# Substitutions in a minibinder against a Tat pathway signal sequence domain protein

The target is a Tat pathway signal sequence domain protein from *Rubellimicrobium thermophilum*.

Target sequence: MVRRAACFAALAMMAGLPAAGEEPAAGRLRLELNRLDQQDGACRLTFVAENGISAIAGLTLETVIFDRAGQVAALNLFDLGELPAGRMRVRQFDVPEVECGTIGQVLVNGVAACAGEGLTVPDCTAALEVTTTVEGVEVMQ

Starting binder sequence: MDEELKEALFEFLERNFGVVEFSMRYFKAGTRVYLLIRIRFPDGSVAFLVIDRDTGDAKFRDPDRSGSFLRYMLRELRRIVRRYLRRQ

A model of the two together, with the target as the first chain:
């Protein structure tokens, strides 16, 4: 009488929460420069903001765009507007007279405004983390 | 860079434009060093400036004000930076 094959309980598991963009989302305001899209006469910057702090009624960021030679190409105030707690939002900004291919660095210099119940500019500044997925561009603070 | 330059820039802005808050930091982009400056005026409005440390040339976001006021300020800031550099 032949035996049955042994059964394998493959327990390959990540007990950790692999997760998905929220890790470590708690307590952080994450801002990712996700795309550059060349427009006629402007470079469109797409940011993905993930708000891991309390609800933000209005967020404004000071940014400096440097070209690949380190020259200042633009100074911007980006109004990201409302960012609900625990949610992700996409924001786009057209920067006039900048060619996307010339951008070398994007400095998020600081938080110009952060409105929300119990929120201050220092709170938002301390929580802010910046990243990019755009090849050949550095994003820093 | 030291507090001497920071104090000279703030003193000019305070005395001539009534600036009530001033912060400055250095930022290196490529081989260039910049002064990143935030100032606040008595009416609560804020300006953000970037000054090339090596030349004193300044840039600012959208100059919604007429050119003569802003041009005077930026020219004098340039003079202060260049004078400081000559003393180094």
């Amino acid at each position: 009488m032949v035996r049955r094959a042994a059964c394998f309980a493959a327990l390959a598991m990540m007990a950790g929460l692999p997760a998905a963009g929220e890790e470590p989302a708690a307590g952080r305001l994450r801002l990712e420069l996700n795309r550059l899209d060349q427009q006629d006469g402007a470079c469109r910057l797409t940011f993905v903001a993930e708000n891991g702090i309390s609800a933000i009624a209005g967020l404004t960021l000071e940014t400096v765009i440097f070209d690949r030679a380190g020259q200042v190409a633009a100074l911007n105030l980006f109004d990201l507007g409302e960012l609900p707690a625990g949610r992700m939002r996409v924001r786009q900004f057209d920067v006039p007279e900048v060619e996307c291919g010339t951008i070398g660095q994007v400095l998020v210099n600081g938080v110009a405004a952060c409105a929300g119940e119990g929120l201050t500019v220092p709170d938002c500044t301390a929580a802010l983390e910046v990243t990019t997925t755009v090849e050949g561009v550095e994003v820093m603070q | 860079m030291d507090e001497e330059l920071k104090e000279a820039l703030f003193e000019f802005l305070e005395r001539n434009f009534g600036v009530v808050e001033f912060s400055m930091r250095y930022f290196k982009a490529g081989t260039r060093v910049y002064l990143l400056i935030r100032i606040r005026f008595p009416d609560g409005s804020v300006a953000f400036l970037v000054i090339d440390r090596d030349t004193g040339d300044a840039k600012f976001r959208d100059p919604d004000r007429s050119g003569s006021f802003l041009r005077y300020m930026l020219r004098e800031l340039r003079r202060i930076v260049r004078r400081y550099l000559r003393r180094q």

All structures and all effects of substitutions described here are computed predictions, not measurements.

## 1. Positions 25, 59 and 60

With asparagine in place of the binder's Arg25 and isoleucine in place of both Lys59 and Phe60, the variant ranks worse than the starting design, which remains the baseline, the best design so far. Position 25 loses its hydrogen bond to target Asn109, and position 59 keeps target Val72 but releases Leu75. Either loss may matter more than that of Phe60's marginal contact.

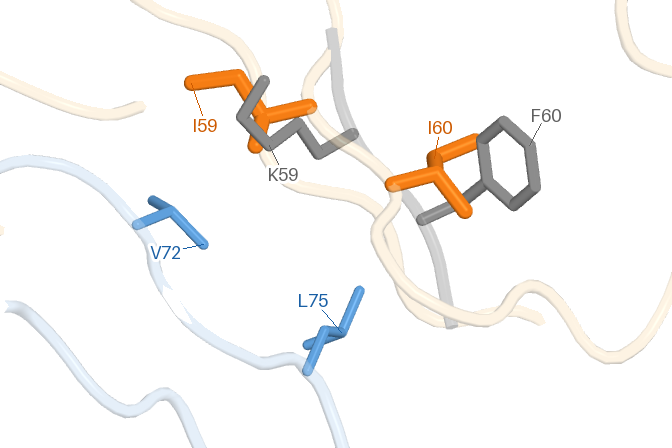
Isoleucine in place of Lys59 and Phe60 near target Val72 and Leu75, with old side chains gray, new ones orange and target residues blue. In every panel, a dashed line is a polar contact in that particular model; the discussion ignores those that don't recur across predictions.

## 2. Positions 27 and 60

Methionine in place of Phe27, with leucine in place of Phe60, is predicted to impair binding. Phe27 lies against the target's hydrophobic Phe66, Leu107 and Met140, whereas the variant cannot be placed reliably. A flexible chain may fill this patch less well than a ring, though the substitutions are not separated.

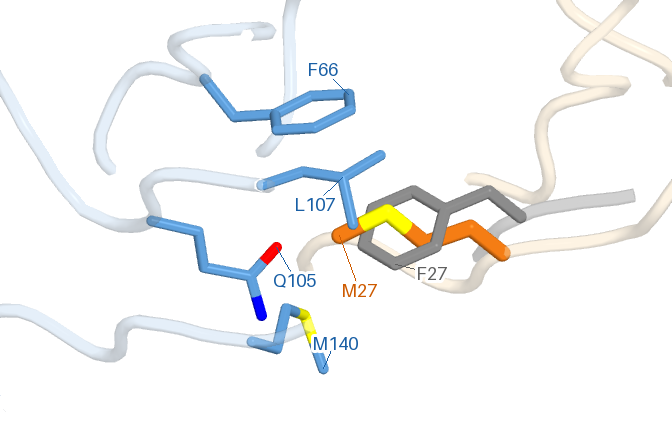
Methionine in place of Phe27, with target Phe66, Gln105, Leu107 and Met140.

## 3. Position 36

Lysine in place of Leu36 ranks far worse. The leucine, on the binder's second strand, rests against target Asn109; with lysine, the arrangement of the complex becomes uncertain. A likely reason is the cost of bringing a charge into a sheltered part of the interface.

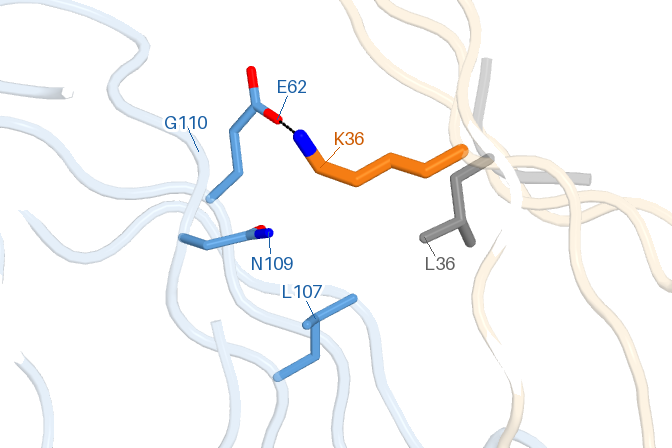
Lysine in place of Leu36, with target Glu62, Leu107, Asn109 and Gly110.

## 4. Positions 48, 50 and 59

Asparagine in place of Phe48, tryptophan in place of Val50 and methionine in place of Lys59 together underperform severely in silico. All the original residues meet target Leu75, and Phe48 also reaches the target's Glu62, Val64 and Asn109. No dependable complex emerges, perhaps because asparagine removes hydrophobic surface or tryptophan crowds its neighbors.

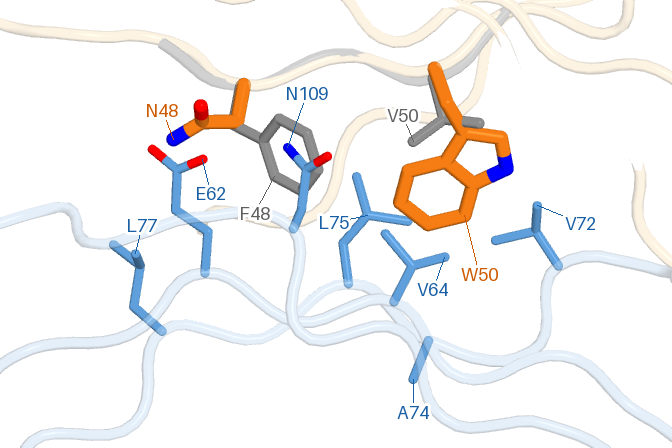
Tryptophan in place of Val50 and asparagine in place of Phe48, overlaid on the baseline pose near target Glu62, Val64 and Leu75.

## 5. Positions 27, 30 and 48

Tyrosine in place of Phe27, lysine in place of Gly30 and leucine in place of Phe48 are together predicted to improve binding, and all enter the baseline.

Tyr27 keeps a ring against target Phe66 and Leu107, exchanging contact with Met140 for a hydrogen bond to Gln105. In the binder's loop, Lys30 lies along target Ala69 and Gly70, where glycine offers little. Leu48 retains target Leu75 but covers less than phenylalanine, and the binder's Arg38 gains a hydrogen bond to the backbone of target Val111. No single substitution can take the credit.

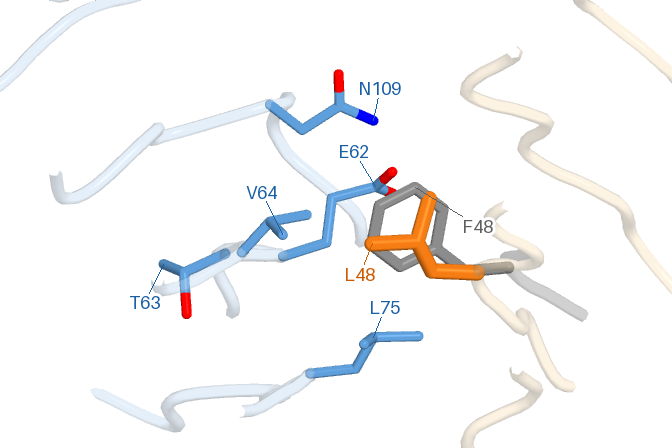
Leucine in place of Phe48, with target Glu62, Val64, Leu75 and Asn109.

## 6. Position 34

With lysine in place of Tyr34, the design is predicted to bind far worse. The tyrosine covers target Phe66 and Val72 and hydrogen-bonds to the backbone of Gly70. The variant's placement is unresolved, plausibly because a slender, charged chain cannot replace a ring on this nonpolar surface.

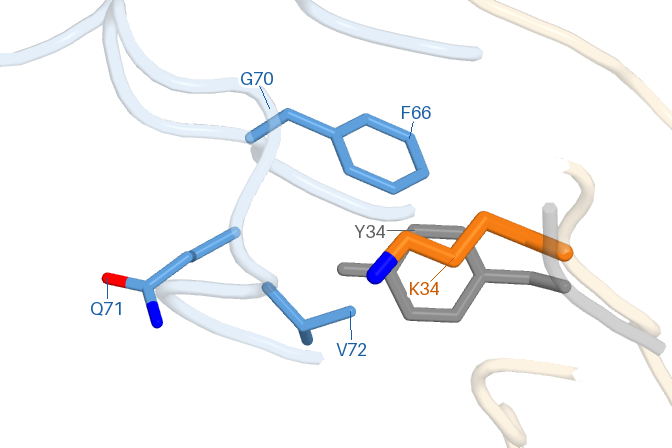
Lysine in place of Tyr34, overlaid on the baseline pose near target Phe66, Gly70 and Val72.

## 7. Positions 40 and 61

Glutamine in place of Arg40, with alanine in place of Arg61, ranks worse. Position 40 has no lasting contact before or after, and position 61 still meets target Leu75, so local contacts do not explain the result. Elsewhere, the binder's Arg38 loses its hydrogen bond to target Val111, which may contribute.

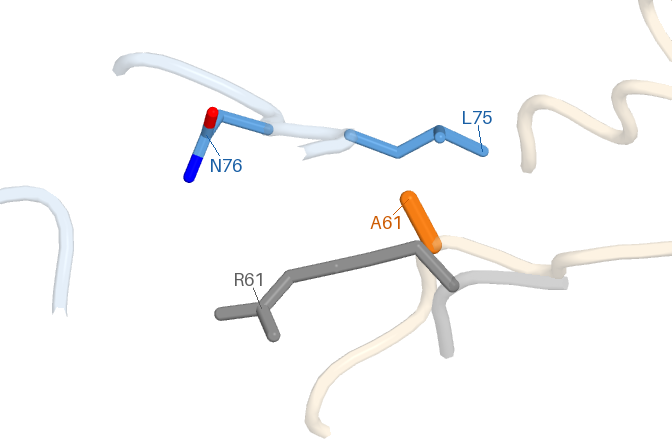
Alanine in place of Arg61, with target Leu75 and Asn76.

## 8. Positions 25 and 27

Isoleucine in place of Arg25, with valine in place of Tyr27, is predicted to be very harmful. Neither new side chain can supply the baseline's hydrogen bonds to target Asn109 and Gln105, and valine is probably too short to span Phe66 and Leu107. The modelled complex is too uncertain to confirm this.

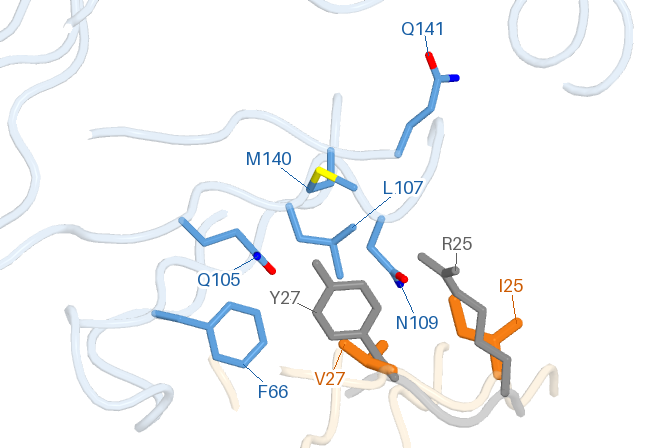
Valine in place of Tyr27 and isoleucine in place of Arg25, overlaid on the baseline pose near target Phe66, Gln105, Leu107 and Asn109.

## 9. Positions 34, 60 and 61

Phenylalanine in place of Tyr34, leucine in place of Phe60 and threonine in place of Arg61 are predicted to be harmless, ranking about level with the baseline, which is kept. Phe34 loses the hydrogen bond to target Gly70 but still covers Phe66 and Val72. Positions 60 and 61 meet target Leu75 as before, and the binder's Val46 gains contact with target Ala112. Set beside variant 6, this suggests that the ring at 34 matters more than its hydroxyl.

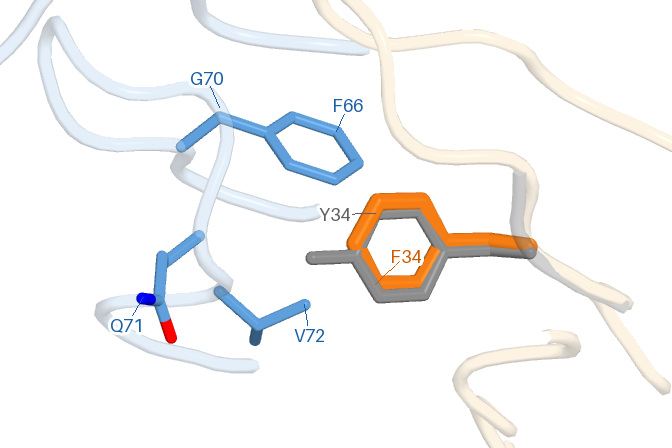
Phenylalanine in place of Tyr34, with target Phe66, Gly70 and Val72.

## 10. Position 32

Glutamate in place of Arg32 ranks far worse. Arginine leans on Gln71 in a target loop, while glutamate only grazes Gly70 and Gln71. The shorter, acidic side chain seems to offer this loop too little packing surface, and its charge may also be unsuitable.

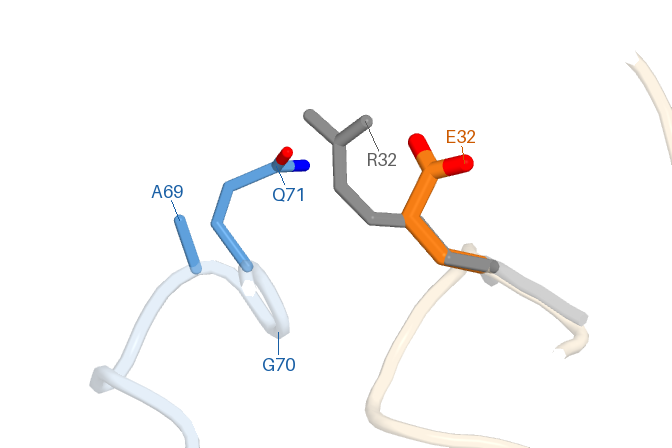
Glutamate in place of Arg32, with target Ala69, Gly70 and Gln71.

## 11. Positions 25 and 32

A variant with proline in place of Arg25 and valine in place of Arg32 is predicted to bind far worse. The arginines engage target Asn109 and Gln71, respectively, and the variant finds no convincing orientation. Proline lacks a backbone amide hydrogen and may disrupt the binder's first strand, while valine may fall short of the target loop.

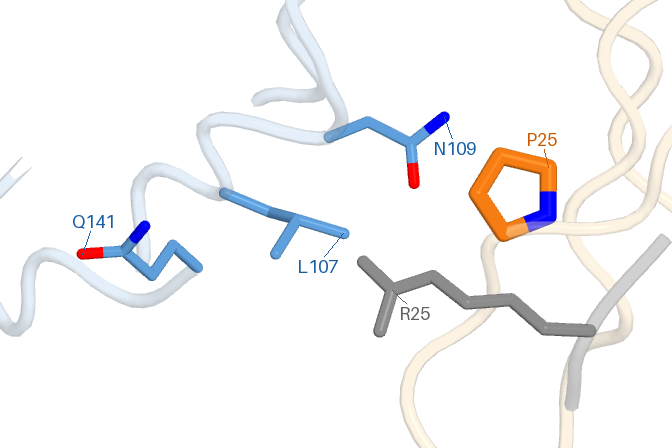
Proline in place of Arg25, overlaid on the baseline pose near target Leu107, Asn109 and Gln141.

## 12. Positions 25, 32 and 61

Lysine in place of Arg25, threonine in place of Arg32 and valine in place of Arg61 greatly underperform in silico. The baseline contacts with target Asn109, Gln71 and Leu75 cannot be followed in this poorly defined complex. Since variant 9 tolerates a small branched residue at 61, suspicion falls more on 25 and 32.

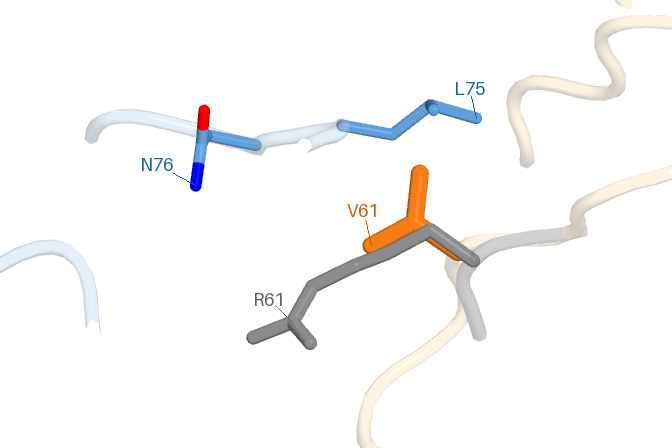
Valine in place of Arg61, with target Leu75 and Asn76.

## 13. Position 36

Isoleucine in place of Leu36 outperforms the baseline in silico and is carried forward. Leucine by now only brushes target Leu107 and Asn109, whereas isoleucine sits against Val64 and Asn109. Branching nearer the backbone suits a strand and may fit this surface more snugly. The binder's Arg40 also gains a hydrogen bond to the backbone of target Ala112, and binder Val46 settles against that alanine, while Arg25 loses its bond to target Asn109.

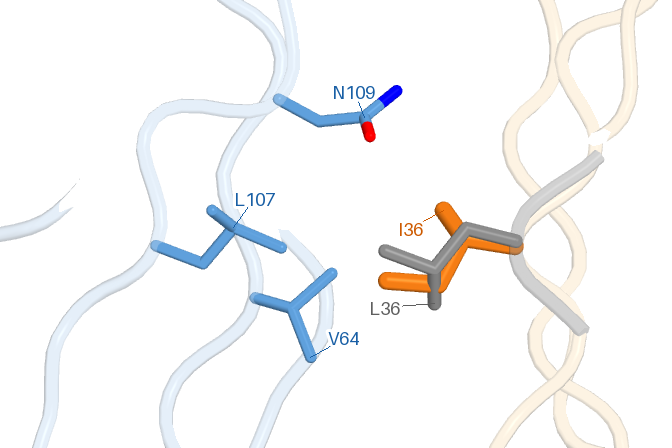
Isoleucine in place of Leu36, with target Val64, Leu107 and Asn109.

## 14. Positions 30 and 38

Glutamate in place of Lys30, with isoleucine in place of Arg38, is predicted to impair binding sharply. Glu30 preserves contact with target Ala69 and Gly70. Ile38 still touches target Glu62 but cannot form arginine's salt bridge. That loss is the most visible explanation, although the charge reversal at 30 may share the blame.

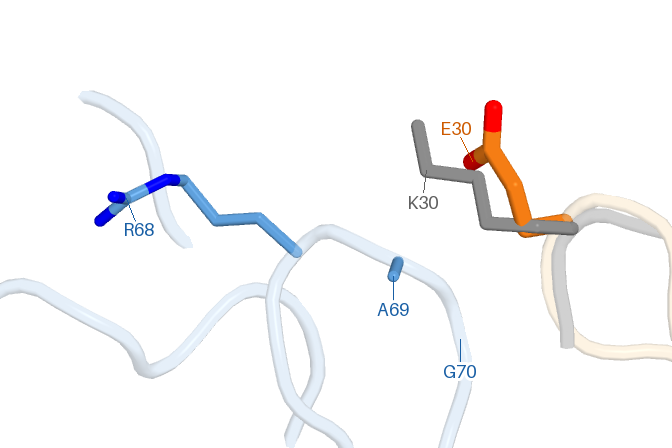
Glutamate in place of Lys30, with target Arg68, Ala69 and Gly70.

## 15. Positions 32 and 47

With phenylalanine in place of Arg32 and glycine in place of Ala47, the variant ranks better and becomes the baseline. Where arginine meets only target Gln71, the flat ring extends across Ala69, Gly70 and Gln71. Position 47 makes no persistent contact either way, so the ring is the likelier cause, though glycine could act indirectly.

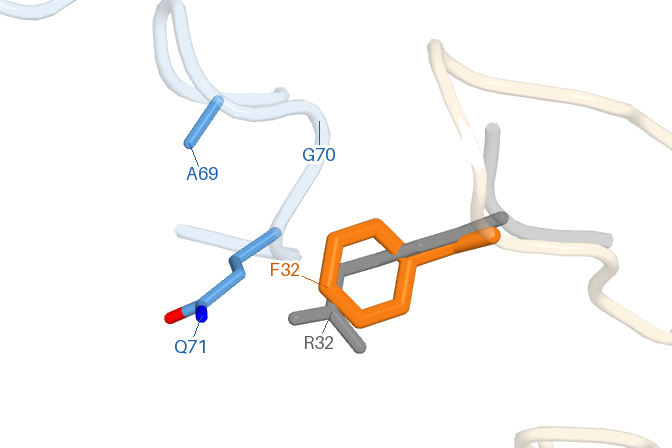
Phenylalanine in place of Arg32, with target Ala69, Gly70 and Gln71.

## 16. Positions 29, 36 and 38

Tyrosine in place of Ala29, glutamine in place of Ile36 and asparagine in place of Arg38 are predicted to be harmful. Tyr29 adds contact with target Gln105, but Gln36 gives up close packing against target Val64 and Asn109. Asn38 offers target Glu62 a hydrogen bond instead of a salt bridge, and the bonds to the target backbone at Val111 and Ala112 disappear. These losses apparently outweigh the gains, which include a restored bond from Arg25 to target Asn109.

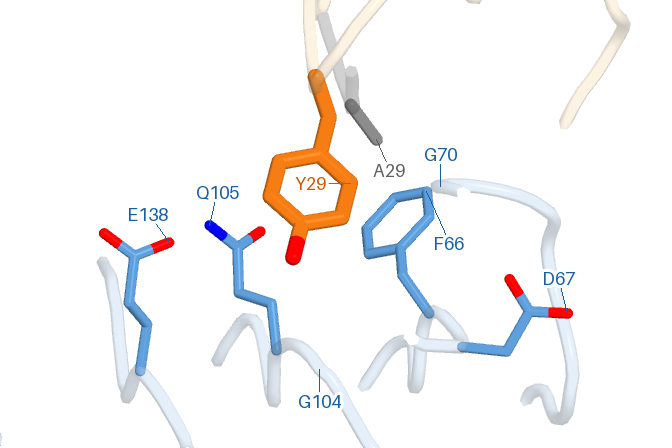
Tyrosine in place of Ala29, with target Phe66, Gly70 and Gln105.

## 17. Position 32

Asparagine in place of Phe32 ranks worse. It hydrogen-bonds to target Gln71 but forfeits the ring's broad contact, and the binder's Lys30 loses target Gly70. This single substitution suggests that covering the loop is worth more than a polar link to it.

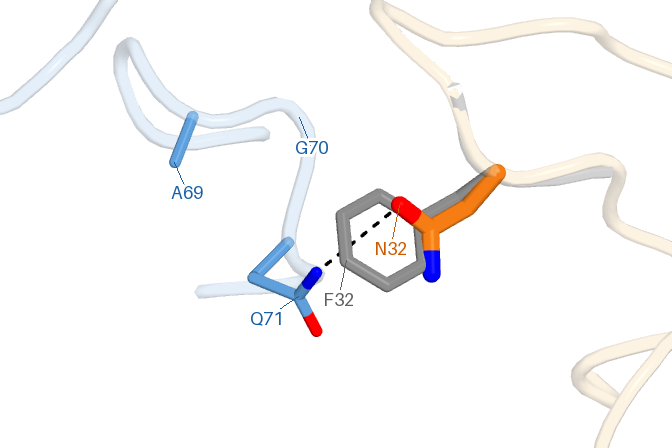
Asparagine in place of Phe32, with target Ala69, Gly70 and Gln71.

## 18. Positions 25, 48 and 61

Leucine in place of Arg25, methionine in place of Leu48 and alanine in place of Arg61 give a variant predicted to bind far worse. Met48 keeps target Glu62 and Leu75 and adds Thr63, Val64 and Asn109. Position 25 stays marginal, and Ala61 retains target Leu75. The binder's Arg40 loses its bond to target Ala112, but the contacts hardly explain so large a decline.

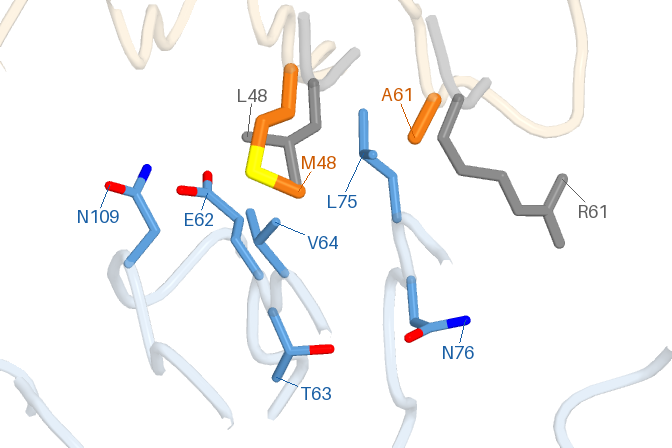
Methionine in place of Leu48 and alanine in place of Arg61, with target Glu62, Val64, Leu75 and Asn109.

## What the target wants from a binder

The best design is variant 15, which ranks far better than the start and carries Tyr27, Lys30, Phe32, Ile36, Gly47 and Leu48.

Final binder sequence: MDEELKEALFEFLERNFGVVEFSMRYYKAKTFVYLIIRIRFPDGSVGLLVIDRDTGDAKFRDPDRSGSFLRYMLRELRRIVRRYLRRQ

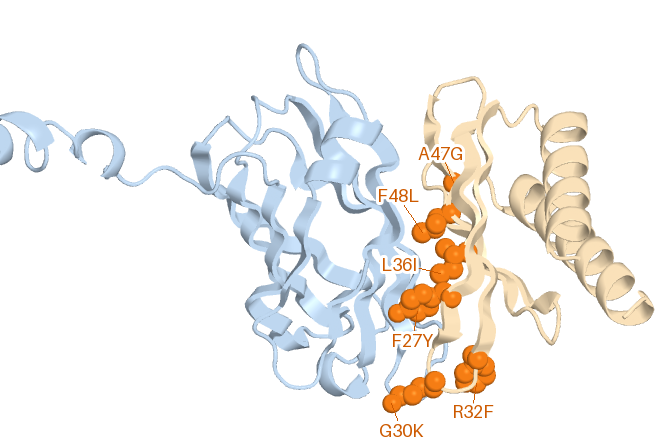
The final complex, with the target pale blue, the binder pale orange and side chains that differ from the start as orange spheres.

The predictions favor a binder sheet with aromatic rings at 27 and 34 against target Phe66, and another at 32, beside Lys30, over the target loop from Ala69 to Gln71. They favor isoleucine at 36 against target Val64 and Asn109, and apparently arginine at 38 to pair with target Glu62. The binder's Leu48, Val50 and Lys59 surround target Leu75, while its Arg38 and Arg40 hydrogen-bond to the target backbone.

The predictions disfavor lysine at 34 or 36 and glutamate or asparagine at 32. Combined substitutions also caution against losing the ring at 27 or replacing Arg25, although neither is tested alone. The hydroxyl at 34 and the large side chains at 60 and 61 appear more dispensable, and added contacts alone do not ensure better predicted binding.